Reading an antibody interface with a NIPSNAP domain protein

Our starting design is an antibody Fv set against a NIPSNAP domain-containing protein from Vibrionaceae.

Target: MAIVELREYKLRPGMMKKWLVWMESQILPYQISKGMKVLNTFTHEDEQGEQWFIWLREFQSMEHREEVYARTYNEWWKETMRPKVFEHIYENEVRVRLLSPQTLMD

Starting design: VH: EVQLVESGGGLVQPGGSLRLSCATSGYTVGEYWNHWMRQAPGKGLEWVAGIKALSGDTSYADSVKGRFTISVDKSKNTLYLQMNSLRAEDTAVYYCARSPGGLDKDFYNSIHVWGQGTLVTVSS VL: DIQMTQSPSSLSASVGDRVTITCRASQDIKGYLNWYQQKPGKAPKLLIYYAKYLASGVPSRFSGSGSGTDYTLTISSLQPEDFATYYCQQSYSLPFTFGAGTKVEIK

Predicted starting complex, target first:
């Protein structure tokens, strides 16, 4: 059963432009090369003026998600990339929901 | 609003059993790492057990391995800690807690949401 | 298991003072060090993660620094609400382990 992750990240003040550049130039190409299927990316400003990055990732199943995660979030990512992610976003504000995709449109 | 509320603490004799519950709201319990921490009276904090988001993989401190079981009931949005073969040194305030979500294969996260705790006293 | 040695165990300070608390890990934890504040009868509250990043909603007078085995929490100008016990915690490997705590008391 296919699943979609809805992920929401709150950006630290002044970091959105740097984040989007880095997402486009390094994070997305790397993660896609490991099997990540990224459906869409969005930005949102909330009522308090906080900046959010929102994106959707699709997997064929929970088992497939585990396989893609294992390839993507390896020791290099943990030591090199993950600390840099936290320069841009608040770890304690990461939000994730699992969605069941529905084929309501052609 | 995210809330975690522990219950099920109390007085129990050594060798006894107790099940703690952590009612969660404002998030889906299975989509985040959940933990049990404890703090003996007048002492520091100790990590007891964790259950990963999505996969449900569990891990335990050596001091409780084989005696305690962490679990999630997704239908009730509730985290549990089953404590068997209790010892005097298990006396503590027990906190349920949550890490940031969706990272069950990554690595260890900060503990950013905590319940208010429930007291377990193991005494004859 | 990674032991976390925290010092001092307690300190007395006045409002406005600069306070420094240190934490040493028994091995390199690669910056995976968190700081928590706990007030009597309350659950801990996350202040700093990954050695130096403020959690959302934490005042900028709190800062963290350090690498390898040695880490520091600094409060630049102590406020009345900062009198509490502070804990460091490594999140590099399981089991997560905490320092013994530093109680900050009013002078």
């Amino acid at each position: 059963m296919a699943i979609v992750e809805l992920r929401e990240y709150k950006l630290r003040p002044g970091m959105m432009k740097k984040w989007l550049v880095w997402m486009e130039s390094q994070i997305l190409p790397y993660q896609i090369s490991k099997g990540m299927k990224v459906l869409n990316t969005f930005t949102h400003e909330d009522e308090q003026g906080e900046q959010w990055f929102i994106w959707l990732r699709e997997f064929q199943s929970m088992e497939h998600r585990e396989e893609v995660y294992a390839r993507t979030y390896n020791e290099w990512w943990k030591e090199t990339m993950r600390p840099k992610v936290f320069e841009h976003i608040y770890e304690n504000e990461v939000r994730v929901r699992l969605l069941s995709p529905q084929t309501l449109m052609d | 609003e995210v809330q975690l509320v522990e219950s099920g603490g109390g007085l129990v004799q050594p060798g006894g059993s107790l099940r703690l519950s952590c009612a969660t709201s404002g998030y889906t319990v299975g989509e985040y790492w959940n933990h049990w921490m404890r703090q003996a009276p007048g002492k520091g904090l100790e990590w007891v057990a964790g259950i990963k988001a999505l996969s449900g993989d569990t891990s335990y401190a050596d001091s409780v391995k084989g005696r305690f079981t962490i679990s999630v009931d997704k239908s009730k949005n509730t985290l549990y800690l089953q404590m068997n073969s209790l010892r005097a040194e298990d006396t503590a305030v027990y906190y349920c807690a949550r890490s940031p979500g969706g990272l069950d294969k990554d690595f260890y996260n900060s503990i950013h949401v905590w319940g208010q705790g429930t007291l377990v006293t193991v005494s004859s | 298991d990674i032991q976390m040695t925290q010092s001092p165990s307690s300190l007395s300070a006045s409002v406005g003072d600069r306070v420094t608390i240190t934490c040493r890990a028994s091995q390199d934890i690669k910056g995976y060090l968190n700081w928590y504040q706990q007030k009597p009868g309350k659950a801990p509250k996350l202040l700093i993660y990954y050695a130096k990043y403020l959690a959302s909603g934490v005042p900028s007078r709190f800062s963290g620094s350090g690498s390898g085995t040695d880490y520091t929490l600094t409060i630049s100008s102590l406020q009345p609400e900062d009198f509490a016990t502070y804990y460091c915690q490594q999140s590099y490997s399981l089991p997560f382990t905490f320092g013994a705590g530093t109680k900050v008391e009013i002078k």

Residues are numbered sequentially along each chain, not by an antibody convention. Every structure and outcome here comes from computational prediction, and none from an experiment.

Heavy-chain CDR-H3 lies across the target's helices, meeting Arg65, Tyr69, Tyr73, Arg82 and Glu91, while CDR-H1 and CDR-H2 reach the strand carrying target Leu98. Light-chain CDR-L2 and the adjacent framework residue Tyr49 cover target Arg12 and much of the stretch from Pro83 to Glu93. Each variant is compared with the working design, the best so far.

Would heavy-chain Tyr32Leu with light-chain Tyr53Lys/Ser56Asn be a step backward for this binder?

Prediction: Yes, binding worsens. Heavy-chain Tyr32 only grazes the target, but light-chain Tyr53 rests against target Arg12, Phe86 and Glu87, and light-chain Ser56 hydrogen-bonds to target Asn92 and Glu93. Trading a ring for a positive charge near an arginine may be costly, though the variant's placement is too uncertain to tell.

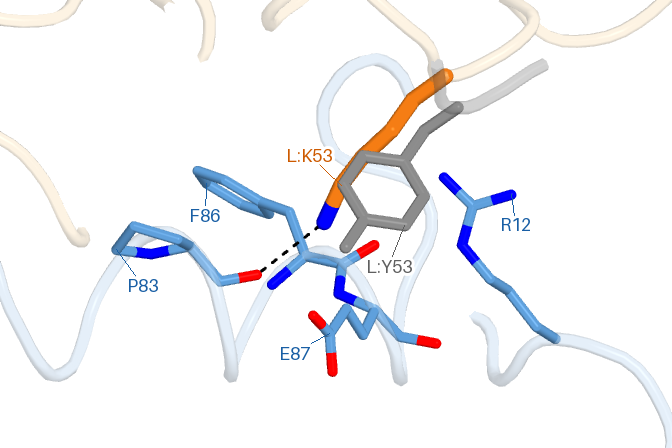
Light-chain Tyr53Lys beside target Arg12, Phe86 and Glu87, with the old side chain gray, the new one orange and target residues blue. The close-ups each come from a single predicted structure, whose polar contacts are dashed; some don't hold up in repeat predictions, and the text doesn't count them.

Evaluate heavy-chain Asn109Tyr with light-chain Tyr53Glu: better binder, worse binder, or equivalent?

Prediction: Worse binder. Heavy-chain Asn109 hydrogen-bonds to target Arg82, and the variant's contacts cannot be read reliably. Both charges have now accompanied a setback at light-chain position 53, hinting that the ring matters, although neither was tried alone.

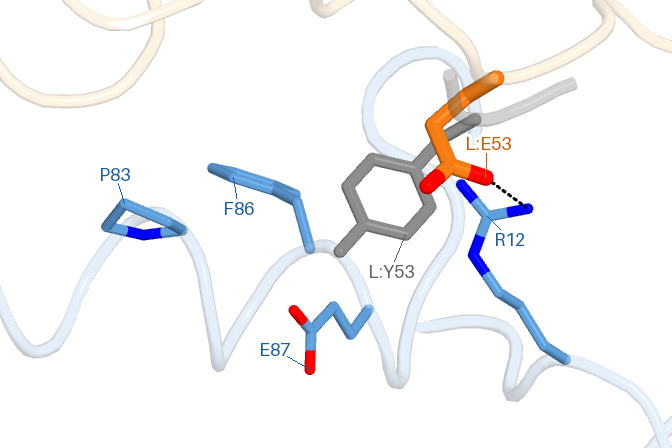
Light-chain Tyr53Glu near target Arg12, Phe86 and Glu87.

Weaker or stronger: the binder with heavy-chain Leu54Pro/Asp106Tyr?

Prediction: Much weaker. In the working design, heavy-chain Leu54 nestles among target Met62, Arg65 and Leu98, and heavy-chain Asp106 touches target Tyr73. The variant finds no dependable position. Proline might distort CDR-H2, or tyrosine might crowd CDR-H3.

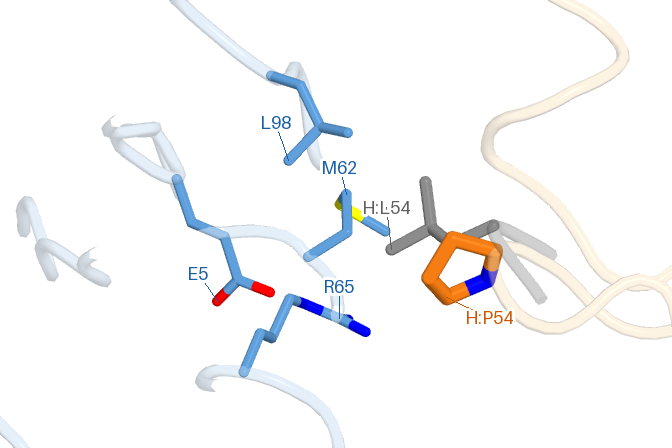
Heavy-chain Leu54Pro, laid onto the earlier design's pose, near target Met62, Arg65 and Leu98.

Is the variant with heavy-chain Leu54Phe and light-chain Tyr49Phe predicted to be the better binder here?

Prediction: No, worse. Light-chain Tyr49 lies against target Phe86, Tyr90 and Glu91, and hydrogen-bonds to target Arg12 and the backbone of Ile89 and Glu91. Phenylalanine keeps the ring but lacks the hydroxyl, a plausible loss. With the docking unresolved, the added bulk at heavy-chain position 54 remains a suspect too.

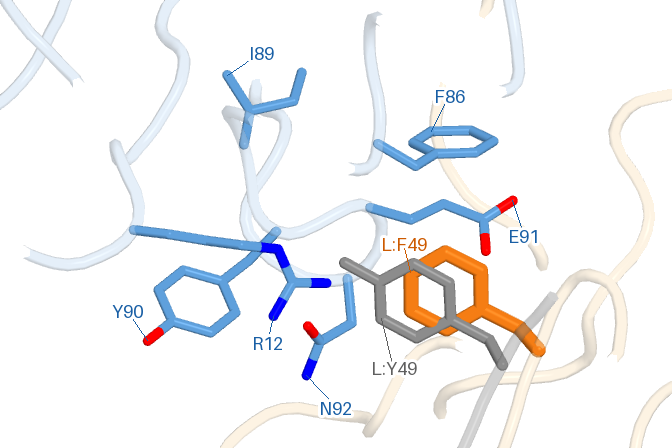
Light-chain Tyr49Phe among target Arg12, Phe86, Ile89, Tyr90 and Glu91.

Determine whether binding rises after heavy-chain Pro100Ala/Tyr108Ser with light-chain Tyr53Phe.

Prediction: Yes, it rises, and all three substitutions enter the working design. Heavy-chain Ser108 hydrogen-bonds to target Arg82, where the tyrosine made no lasting contact. Heavy-chain Ala100 still touches target Glu91, and light-chain Phe53 keeps the tyrosine's three partners, so that hydroxyl appears dispensable. The new bond may explain the gain, but the substitutions share the credit.

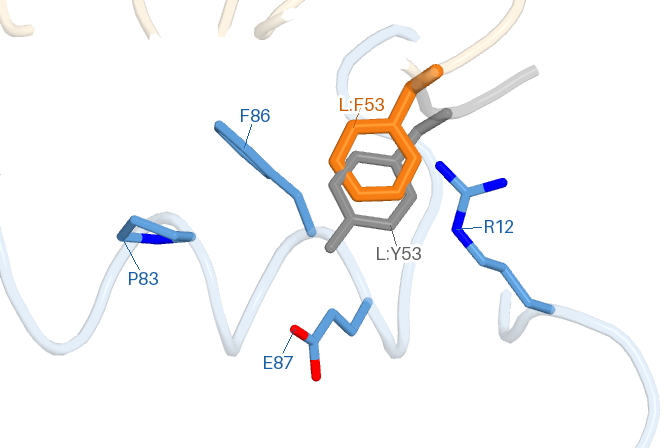
Light-chain Tyr53Phe beside target Arg12, Phe86 and Glu87.

Would heavy-chain Ser108Asn/His112Tyr with light-chain Tyr49Arg be a step backward?

Prediction: Yes, binding worsens sharply. Each replaced residue makes a hydrogen bond to the target: heavy-chain Ser108 to Arg82, heavy-chain His112 to Glu91, and light-chain Tyr49 to Arg12 and the Glu91 backbone. No trustworthy arrangement emerges, but an arginine facing target Arg12 could well be repelled.

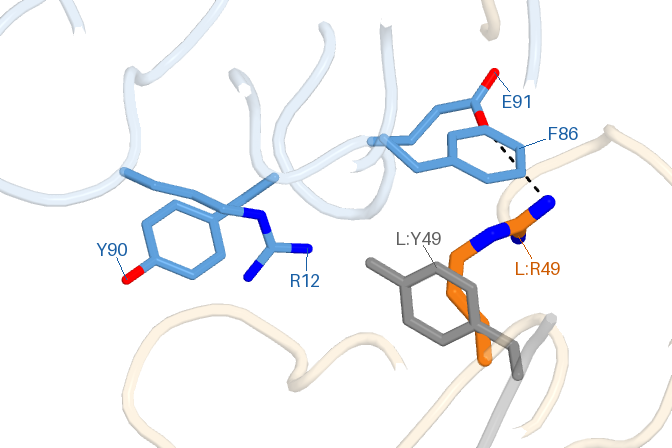
Light-chain Tyr49Arg near target Arg12, Phe86 and Glu91.

Evaluate heavy-chain Gly102Lys/Asp104Leu: better, worse, or equivalent?

Prediction: A far worse binder. The backbone of heavy-chain Gly102 hydrogen-bonds to target Arg7, while heavy-chain Asp104, in the present working design, hydrogen-bonds to target Trp77 and forms a salt bridge with Arg82. The variant cannot be placed with assurance. Adding a positive charge and removing a negative one probably suits those arginines poorly.

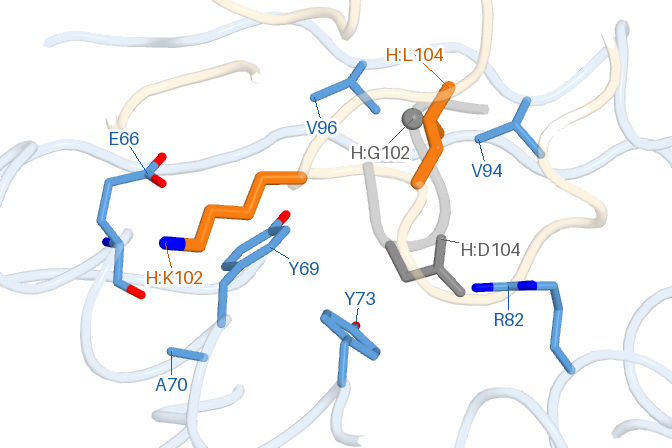
Heavy-chain Gly102Lys/Asp104Leu, laid onto the earlier design's pose, near target Tyr69, Tyr73, Arg82 and Val96.

Weaker or stronger: heavy-chain Asp104Leu with light-chain Tyr50Trp?

Prediction: Weaker. Heavy-chain Leu104 leans on target Tyr73, Trp77, Lys78 and Arg82, but cannot make the aspartate's hydrogen bond or salt bridge. At light-chain position 50, tryptophan meets target Arg82 and Phe86, where tyrosine met Pro83. The broader packing, and a new bond from heavy-chain His112 to the target Asn92 backbone, seem not to repay the lost polar contacts.

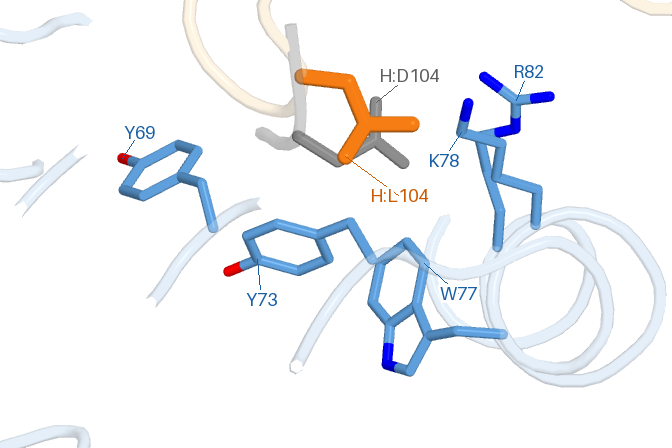
Heavy-chain Asp104Leu among target Tyr73, Trp77, Lys78 and Arg82.

Is the variant with heavy-chain Ser55Arg/Leu103Phe and light-chain Tyr49Arg predicted to be the better binder?

Prediction: No, far worse. Heavy-chain Ser55 only brushes target Glu66, whereas heavy-chain Leu103 sits against target Tyr9, Val85 and Phe86. The new contacts are uncertain, but this large drop shares one substitution with an earlier one: light-chain Tyr49Arg.

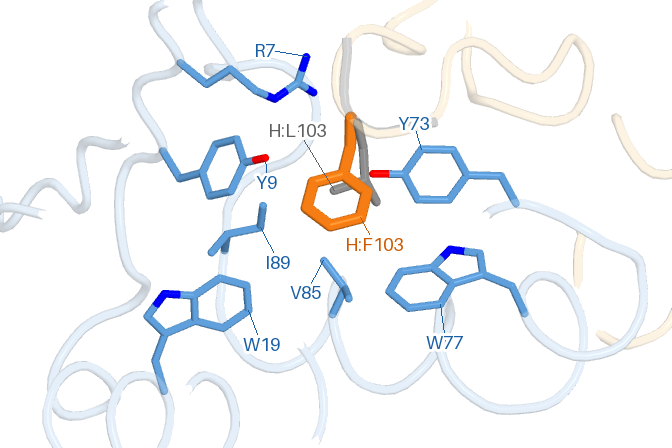
Heavy-chain Leu103Phe near target Tyr9, Trp19, Trp77 and Val85.

Determine whether binding rises after heavy-chain Ser110Asn with light-chain Tyr49Arg.

Prediction: No, it falls steeply. Heavy-chain Ser110 holds target Glu91 through both backbone and side chain, so these substitutions disturb two partners of one glutamate, and the variant has no settled fit. Light-chain Arg49 has now fared badly in three different combinations, which strongly suggests, without proving, that it is poorly tolerated.

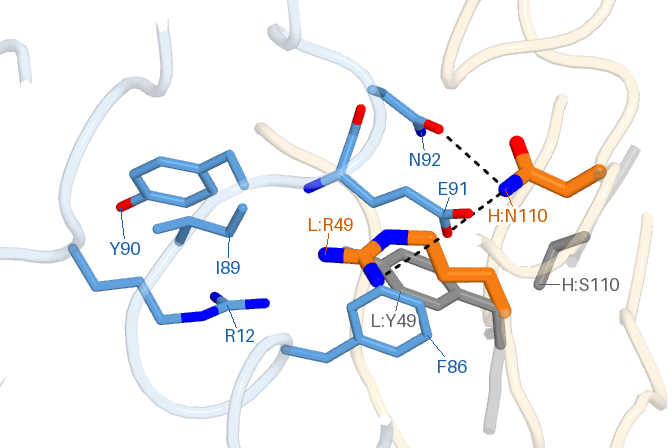
Light-chain Tyr49Arg and heavy-chain Ser110Asn around target Arg12, Phe86 and Glu91.

Would heavy-chain Gly102Pro with light-chain Tyr50Ser be a step backward?

Prediction: Yes, binding worsens. Heavy-chain Pro102 touches target Val96 instead of bonding to Arg7, and light-chain Ser50 merely skims target Phe86, giving up Pro83. Heavy-chain Leu103 gains contact with target Arg65, but heavy-chain Asp104 loses its salt bridge to target Arg82. Proline's rigidity may be reshaping the loop, and the missing light-chain ring may add to the cost.

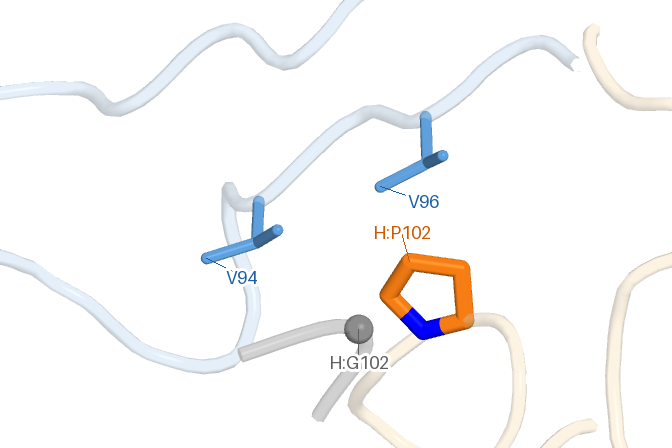
Heavy-chain Gly102Pro beside target Val94 and Val96.

Evaluate heavy-chain Leu103Phe with light-chain Ser56Asp: better, worse, or equivalent?

Prediction: About equivalent, so the working design stays. Heavy-chain Phe103 keeps the backbone bond to target Arg7 and reaches a wider, largely aromatic patch including target Trp19, Trp55, Tyr73 and Trp77. Heavy-chain Asn109 also gains a bond to target Arg82. However, light-chain Asp56 puts a negative charge near target Glu93, which the serine was only grazing. Gain and penalty may cancel. Either way, Phe103 can be accommodated, so it probably did not cause the earlier large drop by itself.

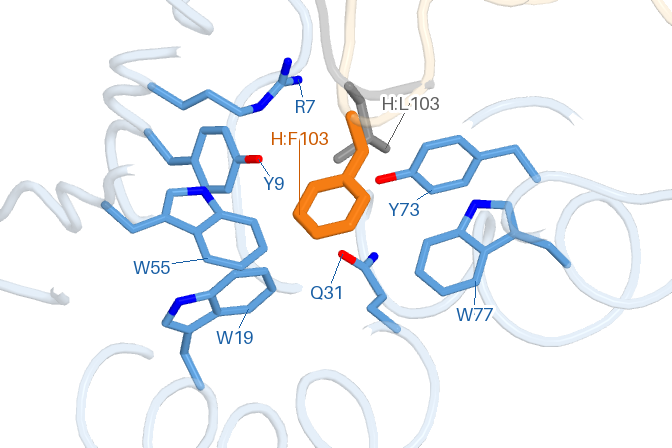
Heavy-chain Leu103Phe among target Arg7, Tyr9, Trp19, Trp55, Tyr73 and Trp77.

Weaker or stronger: heavy-chain His112Asn with light-chain Gly31Asp?

Prediction: Stronger, and both are carried forward. Heavy-chain Asn112 stays against target Asn92 and exchanges the histidine's bond to target Glu91 for one to the Asn92 backbone. Light-chain position 31 makes no sustained contact before or after. The small amide may fit better, though an indirect effect of the aspartate cannot be excluded.

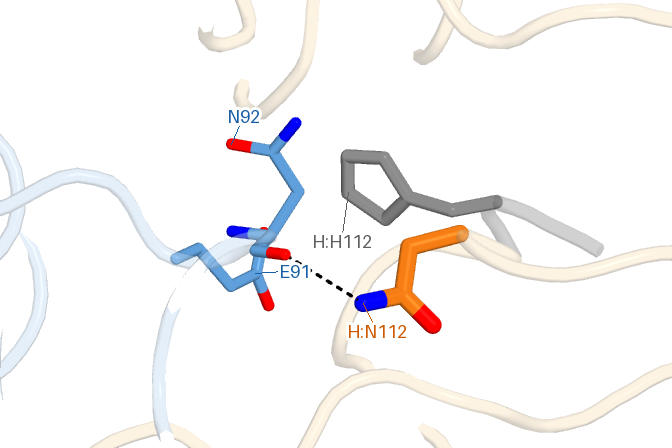
Heavy-chain His112Asn beside target Glu91 and Asn92.

Is the heavy-chain Thr28Asn/Trp33Phe variant predicted to be the better binder?

Prediction: Yes, better, and it becomes the working design. Direct contacts explain little: neither old residue engages the target steadily, nor does heavy-chain Phe33, and heavy-chain Asn28 just brushes target Arg97. Instead, the binder shifts. Heavy-chain Tyr32 gains a bond to the target Val94 backbone, heavy-chain Leu103 leaves target Tyr9 and Val85 and bonds through its backbone to Arg65, and heavy-chain Asp104 switches its salt bridge from target Arg82 to Arg7. The benefit may come from reseating the loops.

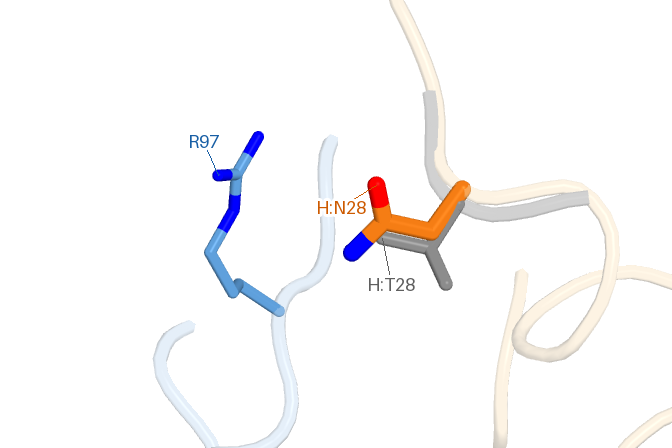
Heavy-chain Thr28Asn near target Arg97, with the old binder laid onto the new pose.

Determine whether binding rises after heavy-chain Glu31Asp/Asp104Ser.

Prediction: No, it falls. Heavy-chain Glu31 lies along target Arg97 and Leu98 and bonds to the Leu98 backbone, while the shorter aspartate scarcely reaches them. Heavy-chain Ser104 loses the salt bridge to target Arg7 and most of the contact with Tyr69. Lost reach and lost charge may both contribute.

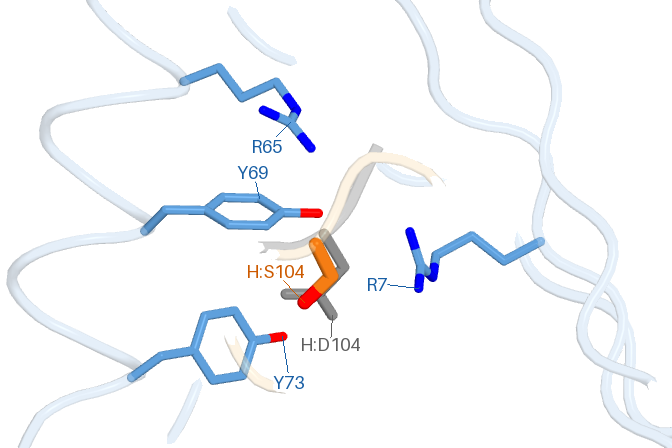
Heavy-chain Asp104Ser near target Arg7, Arg65 and Tyr69.

The best design overall therefore carries heavy-chain Thr28Asn/Trp33Phe/Pro100Ala/Tyr108Ser/His112Asn and light-chain Gly31Asp/Tyr53Phe. It is predicted to bind far better than the starting design, with a confidently modelled interface.

Final design: VH: EVQLVESGGGLVQPGGSLRLSCATSGYNVGEYFNHWMRQAPGKGLEWVAGIKALSGDTSYADSVKGRFTISVDKSKNTLYLQMNSLRAEDTAVYYCARSAGGLDKDFSNSINVWGQGTLVTVSS VL: DIQMTQSPSSLSASVGDRVTITCRASQDIKDYLNWYQQKPGKAPKLLIYYAKFLASGVPSRFSGSGSGTDYTLTISSLQPEDFATYYCQQSYSLPFTFGAGTKVEIK

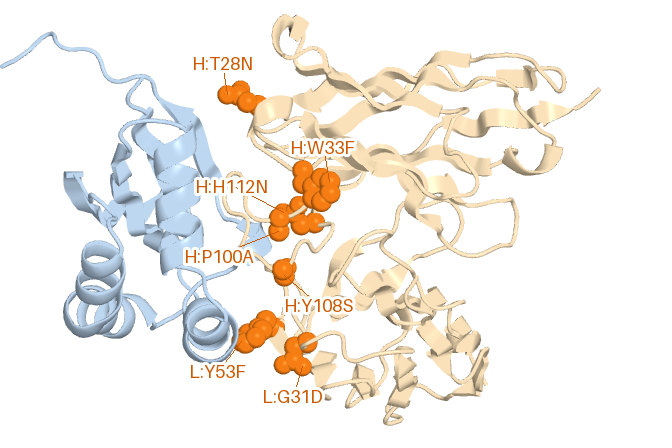
The whole final complex, with the target pale blue, the binder pale orange and side chains that differ from the start as orange spheres.

So what does this target want? Since substitutions always came in groups, each preference is an inference. The predictions favor acidic CDR-H3 residues facing the target's arginines: in the final design, heavy-chain Asp104 pairs with Arg7 and heavy-chain Asp106 with Arg82. They favor small polar side chains at heavy-chain positions 108 and 112, bonding to target Glu91 and Asn92. Along the target's strand, heavy-chain Glu31 and Tyr32 supply the reach to bond with its backbone, and nearby heavy-chain Leu103 and Leu54 provide hydrophobic packing.

On the light chain, the predictions favor aromatic rings at positions 49, 50 and 53 around target Phe86, with a hydroxyl at 49 for hydrogen bonding and a neutral serine at 56 beside target Glu93. They disfavor arginine at light-chain 49 most consistently, along with a charge at light-chain 53, replacement of heavy-chain Gly102 or Leu54, and loss of the acid at heavy-chain 104.